# Designing a minibinder for a Zn-ribbon OB-fold protein

The target was the Zn-ribbon domain-containing OB-fold protein from Sphingomonas daechungensis.

Target sequence: MGPEQQWREALGRGEFRLQRAIASGRVFFPPRVAEPGTGDRDWEWVSASGEGVVHSVTVVNPRPPEDAYAVVLVDLAEEVRVMSNVVGVAPNQIHIGMPVRATIRGRGTNAILLFEPA

Starting binder: QVVEETAGGFRFLLRFTRSDDLVTITLDIYPDDPDDDEDEPELEVIKTFDAEDEDAAEDFAEVARYIARRMKNPALAEVLRAAAEEAIKALQ

Backbone model:
């Protein structure tokens, strides 16, 4: 079972995990067989704090009746960047520098990593 | 700065504006149809990023691919990808 499926299965149990290279101590995401840049295959799973800050916001406004939504890039406290969505607020309330916290919606194969205002 | 182009039966308008330390890309996509008198775009995408962001071009490309995958209209998805390429060129 590869890292992506391992990550997906942990998410399905309500656990947000990141990979950390043993030698460098660097955290990386999304799931990979080896640390980016070094190719080091000696890494471990660690629990993500879930704390982050919005790095950039992209608001998508389709013509009605389709709903507007936002795509965010989030800088996690572990110094990795995640593409996701912020829930619990309107798209136009999301801004760069906004503190956010990871939340997992659903369980099993339907689980999805999202963020909410911290 | 303004870029206007036509692709896949659509035309798009890219605008770049700066306020303080932030840059905003506004992408408006309209049908390329002389009989269409709608003022509202078919799709509007507004990206805001830090003016000093060295990753902005790569990040925009990744977000554009995400948005395009969610579109049911393949011509609109193609225009979005073309517009993202133009924005990347402008950011270099």
């Amino acid at each position: 079972m590869g890292p992506e499926q391992q990550w997906r299965e942990a998410l399905g149990r309500g656990e947000f995990r990141l990979q950390r290279a043993i030698a460098s101590g660097r955290v990386f995401f999304p799931p990979r067989v080896a640390e980016p840049g070094t190719g080091d295959r000696d890494w471990e799973w660690v629990s993500a704090s879930g704390e982050g800050v919005v790095h950039s916001v992209t608001v998508v406004n389709p013509r009605p009746p389709e709903d507007a939504y936002a795509v965010v890039l989030v800088d996690l406290a572990e110094e990795v960047r995640v593409m996701s969505n912020v829930v619990g607020v309107a798209p136009n309330q999301i801004h760069i520098g906004m503190p956010v916290r990871a939340t997992i919606r659903g369980r099993g194969t339907n689980a999805i990593l999202l963020f909410e205002p911290a | 700065q303004v870029v206007e182009e036509t692709a896949g039966g659509f035309r798009f308008l890219l605008r770049f504006t700066r306020s303080d330390d932030l840059v905003t890309i506004t992408l408006d996509i309209y049908p390329d149809d002389p009989d269409d008198d709608e003022d509202e775009p078919e799709l509007e995408v507004i990206k805001t990023f830090d003016a000093e962001d060295e990753d902005a071009a790569e990040d925009f490309a990744e977000v554009a691919r995400y948005i395009a995958r969610r579109m049911k209209n393949p011509a609109l998805a193609e225009v979005l990808r073309a517009a993202a390429e133009e924005a990347i060129k402008a950011l270099q």

Nothing was measured in the lab: all structures and effects on binding were computed.

## The fourth strand and the helix face

The first variant put glutamate in place of Leu22, asparagine in place of Pro41, methionine in place of Phe49 and glutamate in place of Asp50. In the starting binder, which served as the reference, Pro41's backbone hydrogen-bonded to target Arg63, and the other three grazed target Ile96. Computed binding was about unchanged, and the reference was kept. Asn41 lost the bond, and binder Arg70 stopped packing against target Tyr69, suggesting that neither contact was essential.

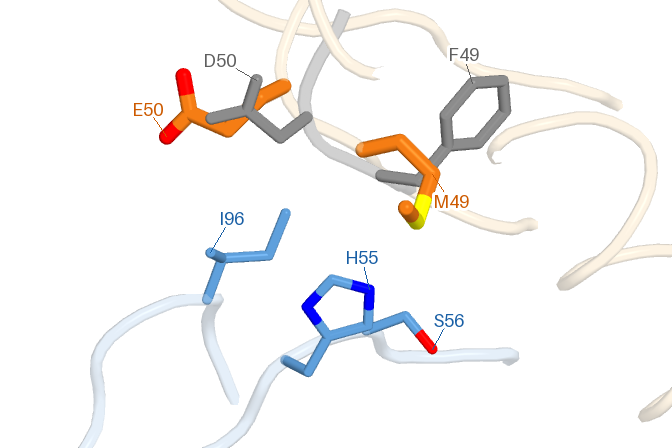
Methionine in place of Phe49 and glutamate in place of Asp50, with old side chains gray, new ones orange, and target His55, Ser56 and Ile96 blue. In every panel, a dashed line is a polar contact in that particular model; some don't hold up in repeat predictions, and the text doesn't count them.

Aspartate in place of Pro41 was combined with tyrosine in place of Val63, a helix residue resting against target Thr58, Val71 and Met83. The variant came out far behind in the prediction. Asp41 lost the backbone bond to target Arg63, while Tyr63 added hydrogen bonds to target Thr58 and the Val71 backbone. The ring may have been too bulky beneath the helix, but the aspartate could also have been responsible.

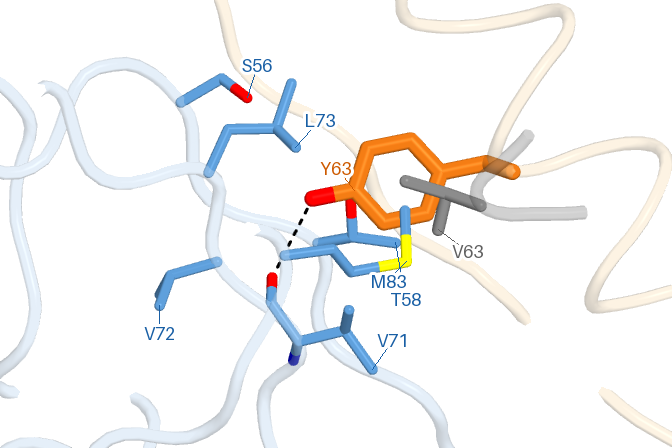
Tyrosine in place of Val63, beside target Thr58, Val71, Leu73 and Met83.

Next came alanine in place of Lys47, valine in place of Glu62, leucine in place of Tyr66 and methionine in place of Arg70. Lys47 had hydrogen-bonded to target Ser56, and the others had together covered target Tyr69, Val71 and Met83. Computed binding went down. Ala47 lost the bond, Leu66 left target Met83, and binder Val63 also lost packing. Poorer coverage of the target's hydrophobic patch was a plausible cause.

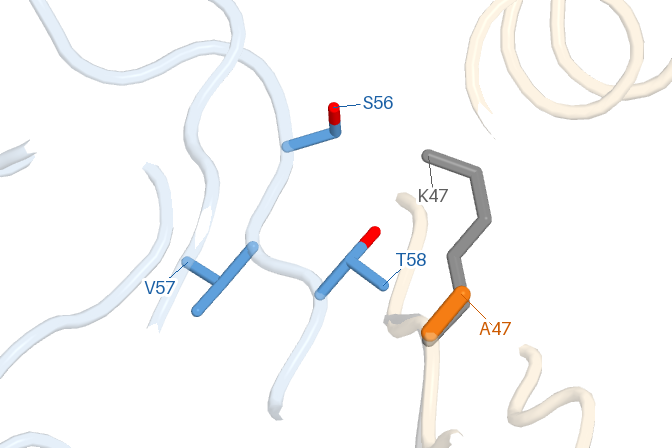
Alanine in place of Lys47, near target Ser56, Val57 and Thr58.

## Around target Asn61 and Arg63

One variant carried phenylalanine in place of Glu38, tyrosine in place of Pro41, threonine in place of Glu44 and isoleucine in place of Tyr66. The first two positions had contacted target Arg63, the third target Asn61, and the fourth target Val71 and Met83. The modelled interface deteriorated. Tyr41 lay against target Arg63, but Phe38 found no steady partner, Thr44 kept only backbone pairing, and Ile66 reached only target Met83. Several small losses may have added up.

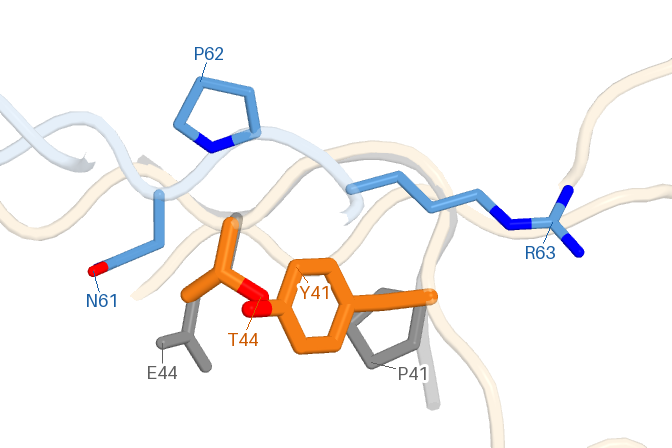
Threonine in place of Glu44 and tyrosine in place of Pro41, along target Asn61, Pro62 and Arg63.

Aspartate in place of Pro41 returned, now with isoleucine in place of Arg70; the old residues had touched target Arg63 and Tyr69, respectively. The pair was predicted to impair binding severely. Both new residues only brushed those partners, and binder Val63 and Ile67 lost packing, hinting at a shifted helix. Asp41 had now appeared in two large declines, though never alone.

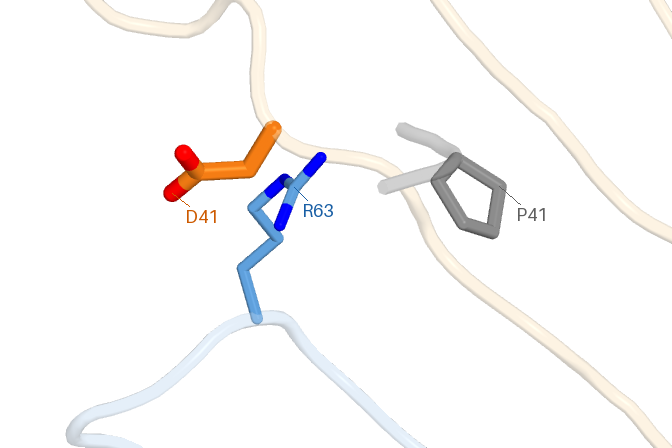
Aspartate in place of Pro41 near target Arg63, with the old binder laid onto the new pose.

The following variant had glutamine in place of Pro31, tyrosine in place of Glu44, tyrosine in place of Phe49 and valine in place of Arg70. Glu44 had bonded to target Asn61 and Arg70 had leaned on target Tyr69; the others made only glancing contact. Computed binding fell sharply. Tyr44 kept the backbone pairing, while Gln31 and Val70 had no steady partner. Valine's poor fit in helices may have contributed, but the contacts did not explain so large a drop.

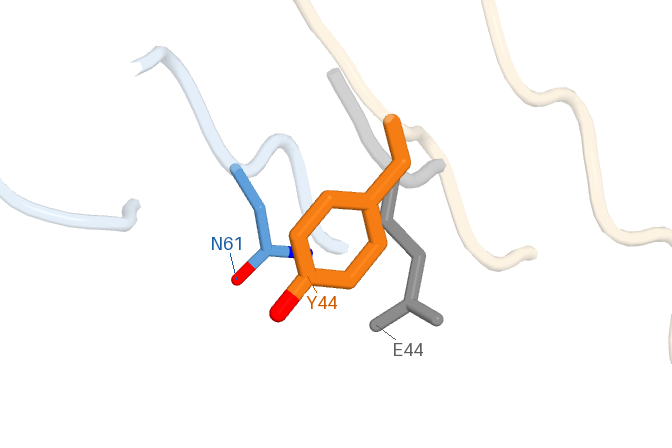
Tyrosine in place of Glu44, beside target Asn61.

Alanine in place of Asp36, which had skimmed target Arg63, accompanied valine in place of Ile46, whose backbone paired with target Val59. The prediction was about level, and the starting design remained the reference. Ala36 made no steady contact. Val46 preserved the pairing, as expected of another branched residue suited to strands.

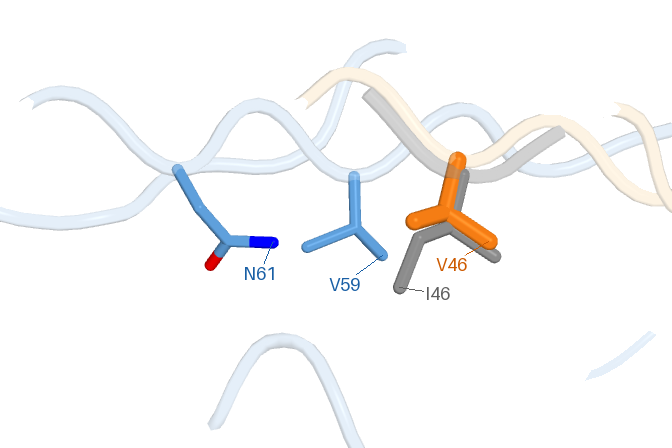
Valine in place of Ile46, near target Val59 and Asn61.

## Along the paired strands

Glycine in place of Lys47 was tried with glutamate in place of Asp50. The lysine had bonded to target Ser56 and lain against target Thr58, and the aspartate had grazed target Ile96. This variant came out ahead in the prediction and became the reference, carrying both substitutions forward. Gly47 made little contact, but Glu50 now packed against target Ile96 and binder Phe49 against target Ser56. Removing the long lysine may have let this end of the strand settle closer.

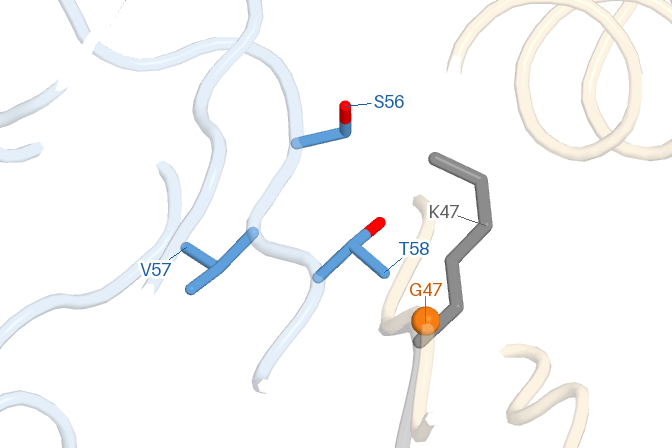
Glycine in place of Lys47, opposite target Ser56, Val57 and Thr58.

The new reference received methionine in place of Leu22, arginine in place of Glu38, aspartate in place of Glu42 and arginine in place of Leu43. The first two had been marginal, Glu42 had formed a salt bridge with target Arg63, and Leu43 had rested on target Pro62. Computed binding hardly moved, so none was kept. Asp42 retained backbone pairing but lost the bridge, while Arg43 packed against target Val60 and Pro62 and bridged to target Glu66. Gain and loss may have cancelled.

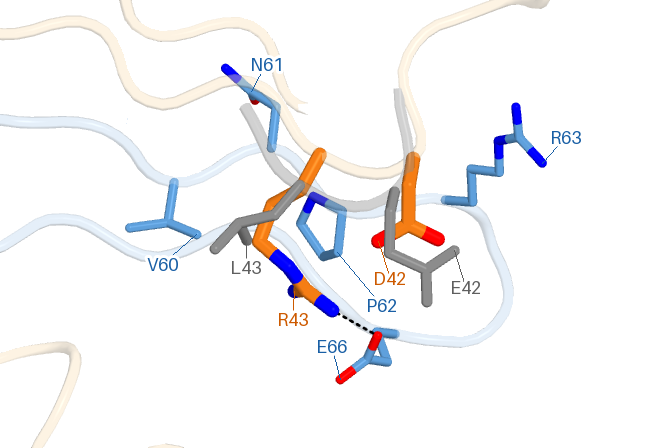
Arginine in place of Leu43 and aspartate in place of Glu42, with target Val60, Pro62, Arg63 and Glu66.

## The helix over target Thr58 and Leu73

Another variant combined threonine in place of Glu44, tryptophan in place of Thr48, isoleucine in place of Asp59 and glutamine in place of Val63. The two strand residues had paired with target Asn61 and Val57, Asp59 had a salt bridge to target Arg81, and Val63 sat on the hydrophobic patch. The set was computed to be unfavorable. Pairing survived, Trp48 added packing, and Gln63 bonded to target Ser56 and Thr58, but Ile59 kept only its contact with target Leu73. Losing a polar partner at binder position 59, or crowding at 63, could have outweighed the gains.

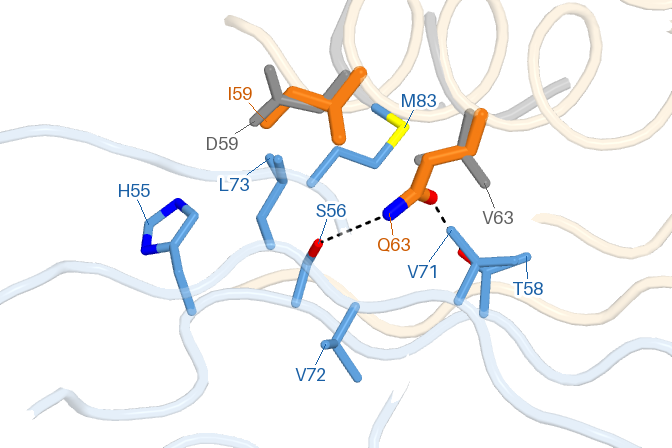
Glutamine in place of Val63 and isoleucine in place of Asp59, facing target Ser56, Thr58, Val71 and Leu73.

Then came asparagine in place of Asp53, glycine in place of Ala57, glutamine in place of Asp59 and threonine in place of Val63. Asp53 had bonded to target His55, Ala57 had no steady contact, Asp59 had met target Leu73 and Arg81, and Val63 had covered the patch. The modelled interface improved, and all four substitutions entered the reference. Asn53 and Gln59 both hydrogen-bonded to target His55, while Thr63 stayed against target Thr58 and Val71. The added bond may have more than repaid the lost salt bridge, although no substitution was isolated.

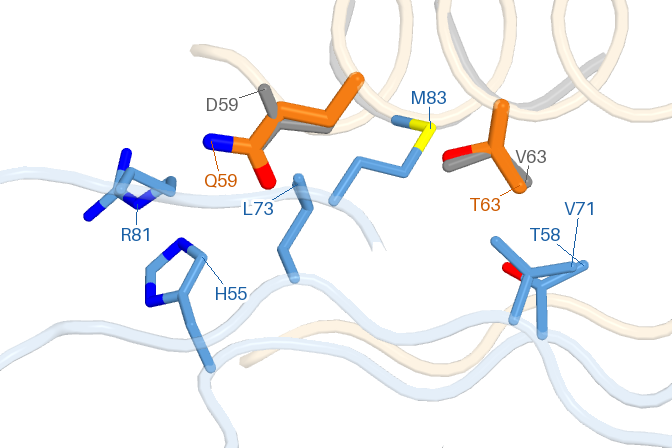
Threonine in place of Val63 and glutamine in place of Asp59, with target His55, Thr58, Leu73 and Arg81.

## The two ends of the strand

Tyrosine in place of Glu40, leucine in place of Pro41, lysine in place of Glu44 and glutamine in place of Met71 were introduced together. The backbones of the first two had bonded to target Arg63, Glu44 had paired with target Asn61, and Met71 had no steady partner. Predicted binding stayed about the same, and the reference stood. Tyr40 bonded to and lay against target Arg63, perhaps offsetting the bond lost at Leu41. Lys44 kept the pairing despite its reversed charge.

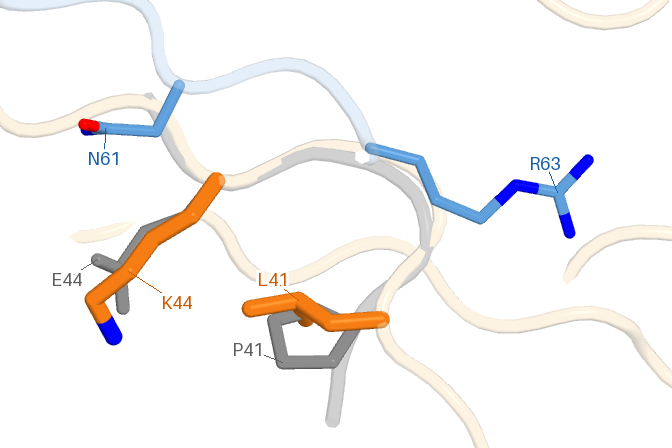
Lysine in place of Glu44 and leucine in place of Pro41, near target Asn61 and Arg63.

A further variant had phenylalanine in place of Gly47, leucine in place of Glu50, serine in place of Asn53 and serine in place of Thr63. Gly47 had skimmed the target strand, Glu50 had touched target Ile96, Asn53 target His55, and Thr63 target Thr58 and Val71. It came out behind in the prediction. Phe47 took over target Ser56 from binder Phe49, and both serines made only faint contact. The ring may have displaced its neighbor, and the serines were probably too short.

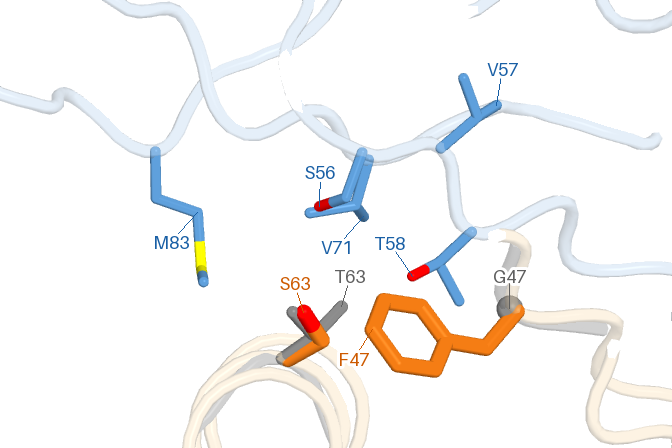
Serine in place of Thr63 and phenylalanine in place of Gly47, with target Ser56, Thr58, Val71 and Met83.

## The hydrophobic patch and its borders

Leucine in place of Glu50, next to target Ile96, was paired with phenylalanine in place of Tyr66, which covered target Val71 and Met83. The pair was computed to be roughly neutral and was not adopted. Both new residues preserved the packing, suggesting that the ring at binder position 66 mattered more than its hydroxyl, and that position 50 needed no charge.

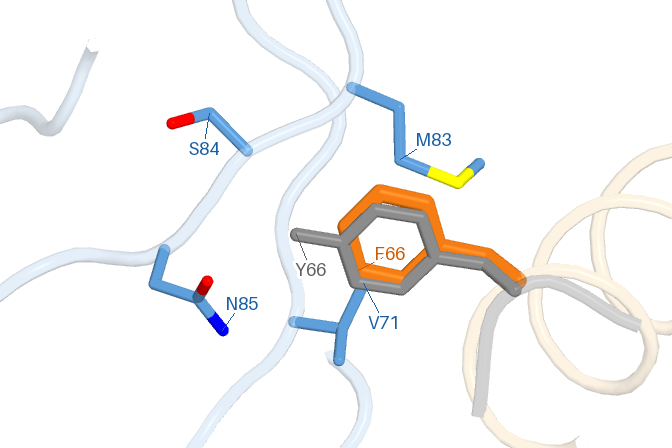
Phenylalanine in place of Tyr66, beside target Val71 and Met83.

The next variant used methionine in place of Leu22, alanine in place of Val45, serine in place of Gln59 and arginine in place of Glu62. The first two had made little contact, Gln59 had engaged target His55 and Leu73, and Glu62 had rested on target Met83. Computed binding went down. Ser59 and Arg62 scarcely reached the target, and binder Asn53 also lost its bond to target His55. Releasing that histidine was a likely cost, and Arg62 may have been repelled by target Arg81.

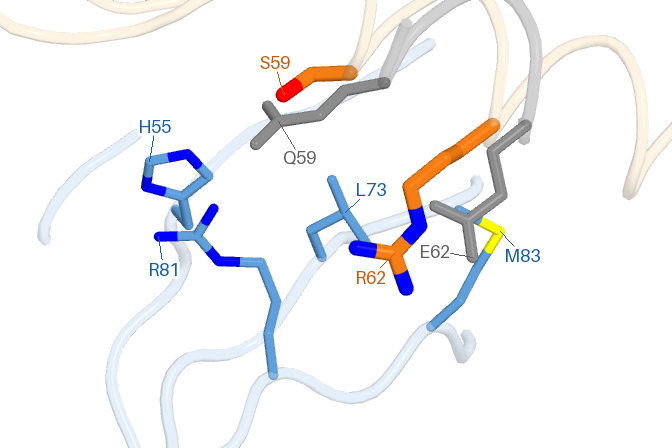
Serine in place of Gln59 and arginine in place of Glu62, near target His55, Leu73, Arg81 and Met83.

Alanine in place of Glu44, which paired with target Asn61, came with aspartate in place of Glu50, which lay against target Ile96. The prediction showed no clear change, leaving the reference intact. Ala44 held the backbone pairing, while Asp50 only grazed its partner. Since restoring aspartate seemed to cost little, Gly47 was the likelier source of the earlier gain shared with Glu50.

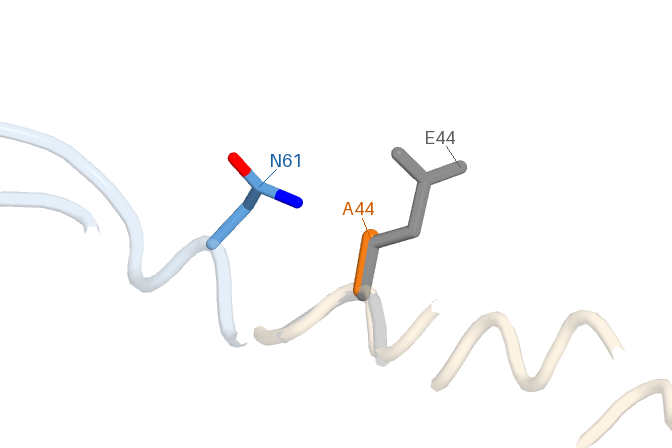
Alanine in place of Glu44, opposite target Asn61.

Isoleucine in place of Phe49 was joined by isoleucine in place of Phe60. The first ring had packed against target Ser56, and the second had brushed target Thr58. These substitutions were predicted to impair binding. Ile49 only skimmed target Ile96, Ile60 had no steady contact, and binder Asn53 lost its bond to target His55. The rings may have helped hold the strand and helix in position.

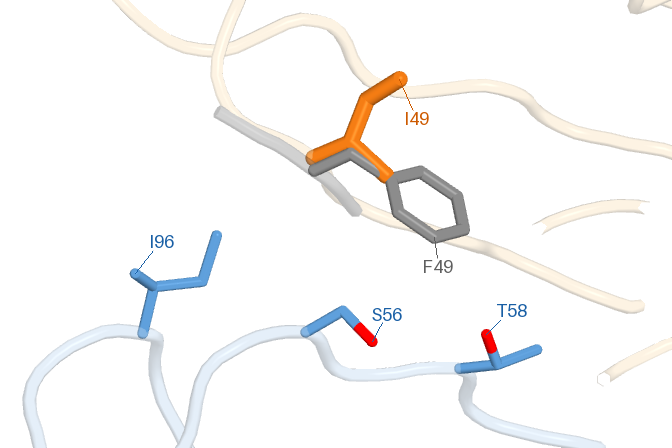
Isoleucine in place of Phe49, with target Ser56, Thr58 and Ile96.

Leucine in place of Tyr66 was tested with glycine in place of Ile67; between them, the old residues had covered target Val60, Val71 and Met83. The modelled interface deteriorated. Leu66 made no steady contact, Gly67 merely grazed target Tyr69, and binder Gln59 lost its bond to target His55. Uncovering the patch was the probable cause, and glycine may also have loosened the helix.

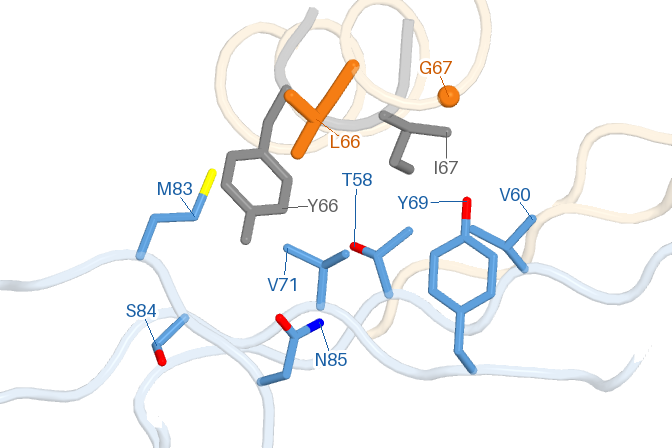
Glycine in place of Ile67 and leucine in place of Tyr66, near target Val60, Tyr69, Val71 and Met83.

## The whole interface

The best design carried Gly47, Glu50, Asn53, Gly57, Gln59 and Thr63. It came out far ahead of the start in the prediction, with a confidently modelled interface.

Final binder: QVVEETAGGFRFLLRFTRSDDLVTITLDIYPDDPDDDEDEPELEVIGTFEAENEDAGEQFAETARYIARRMKNPALAEVLRAAAEEAIKALQ

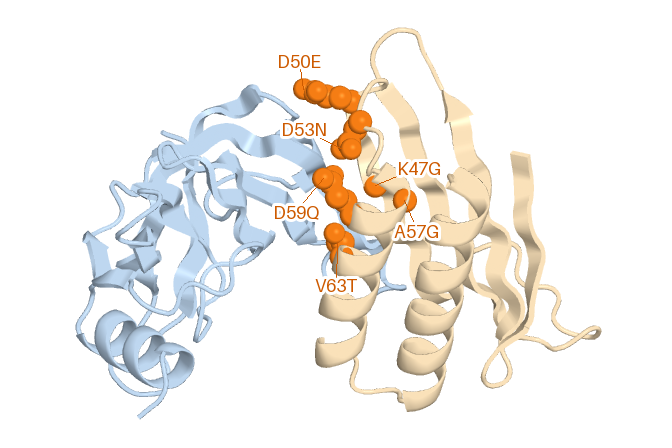
The final complex, with the target pale blue, the binder pale orange and side chains that differ from the start as orange spheres.

The predictions favored a binder strand whose backbone at positions 42, 44, 46 and 48 paired with target Arg63, Asn61, Val59 and Val57. Side chains at binder positions 44 and 50 could vary, while glycine at 47 with phenylalanine at 49 appeared to suit the surface around target Ser56.

They also favored amides at binder positions 53 and 59 to reach target His55, a compact residue such as threonine at 63, and an aromatic ring at 66 beside isoleucine at 67 to cover target Val60, Val71 and Met83. The choices to avoid, all inferred from combined substitutions, were aspartate at binder position 41, bulk at 47 or 63, serine at 53, 59 or 63, aliphatic residues at 66 or 70, and glycine at 67.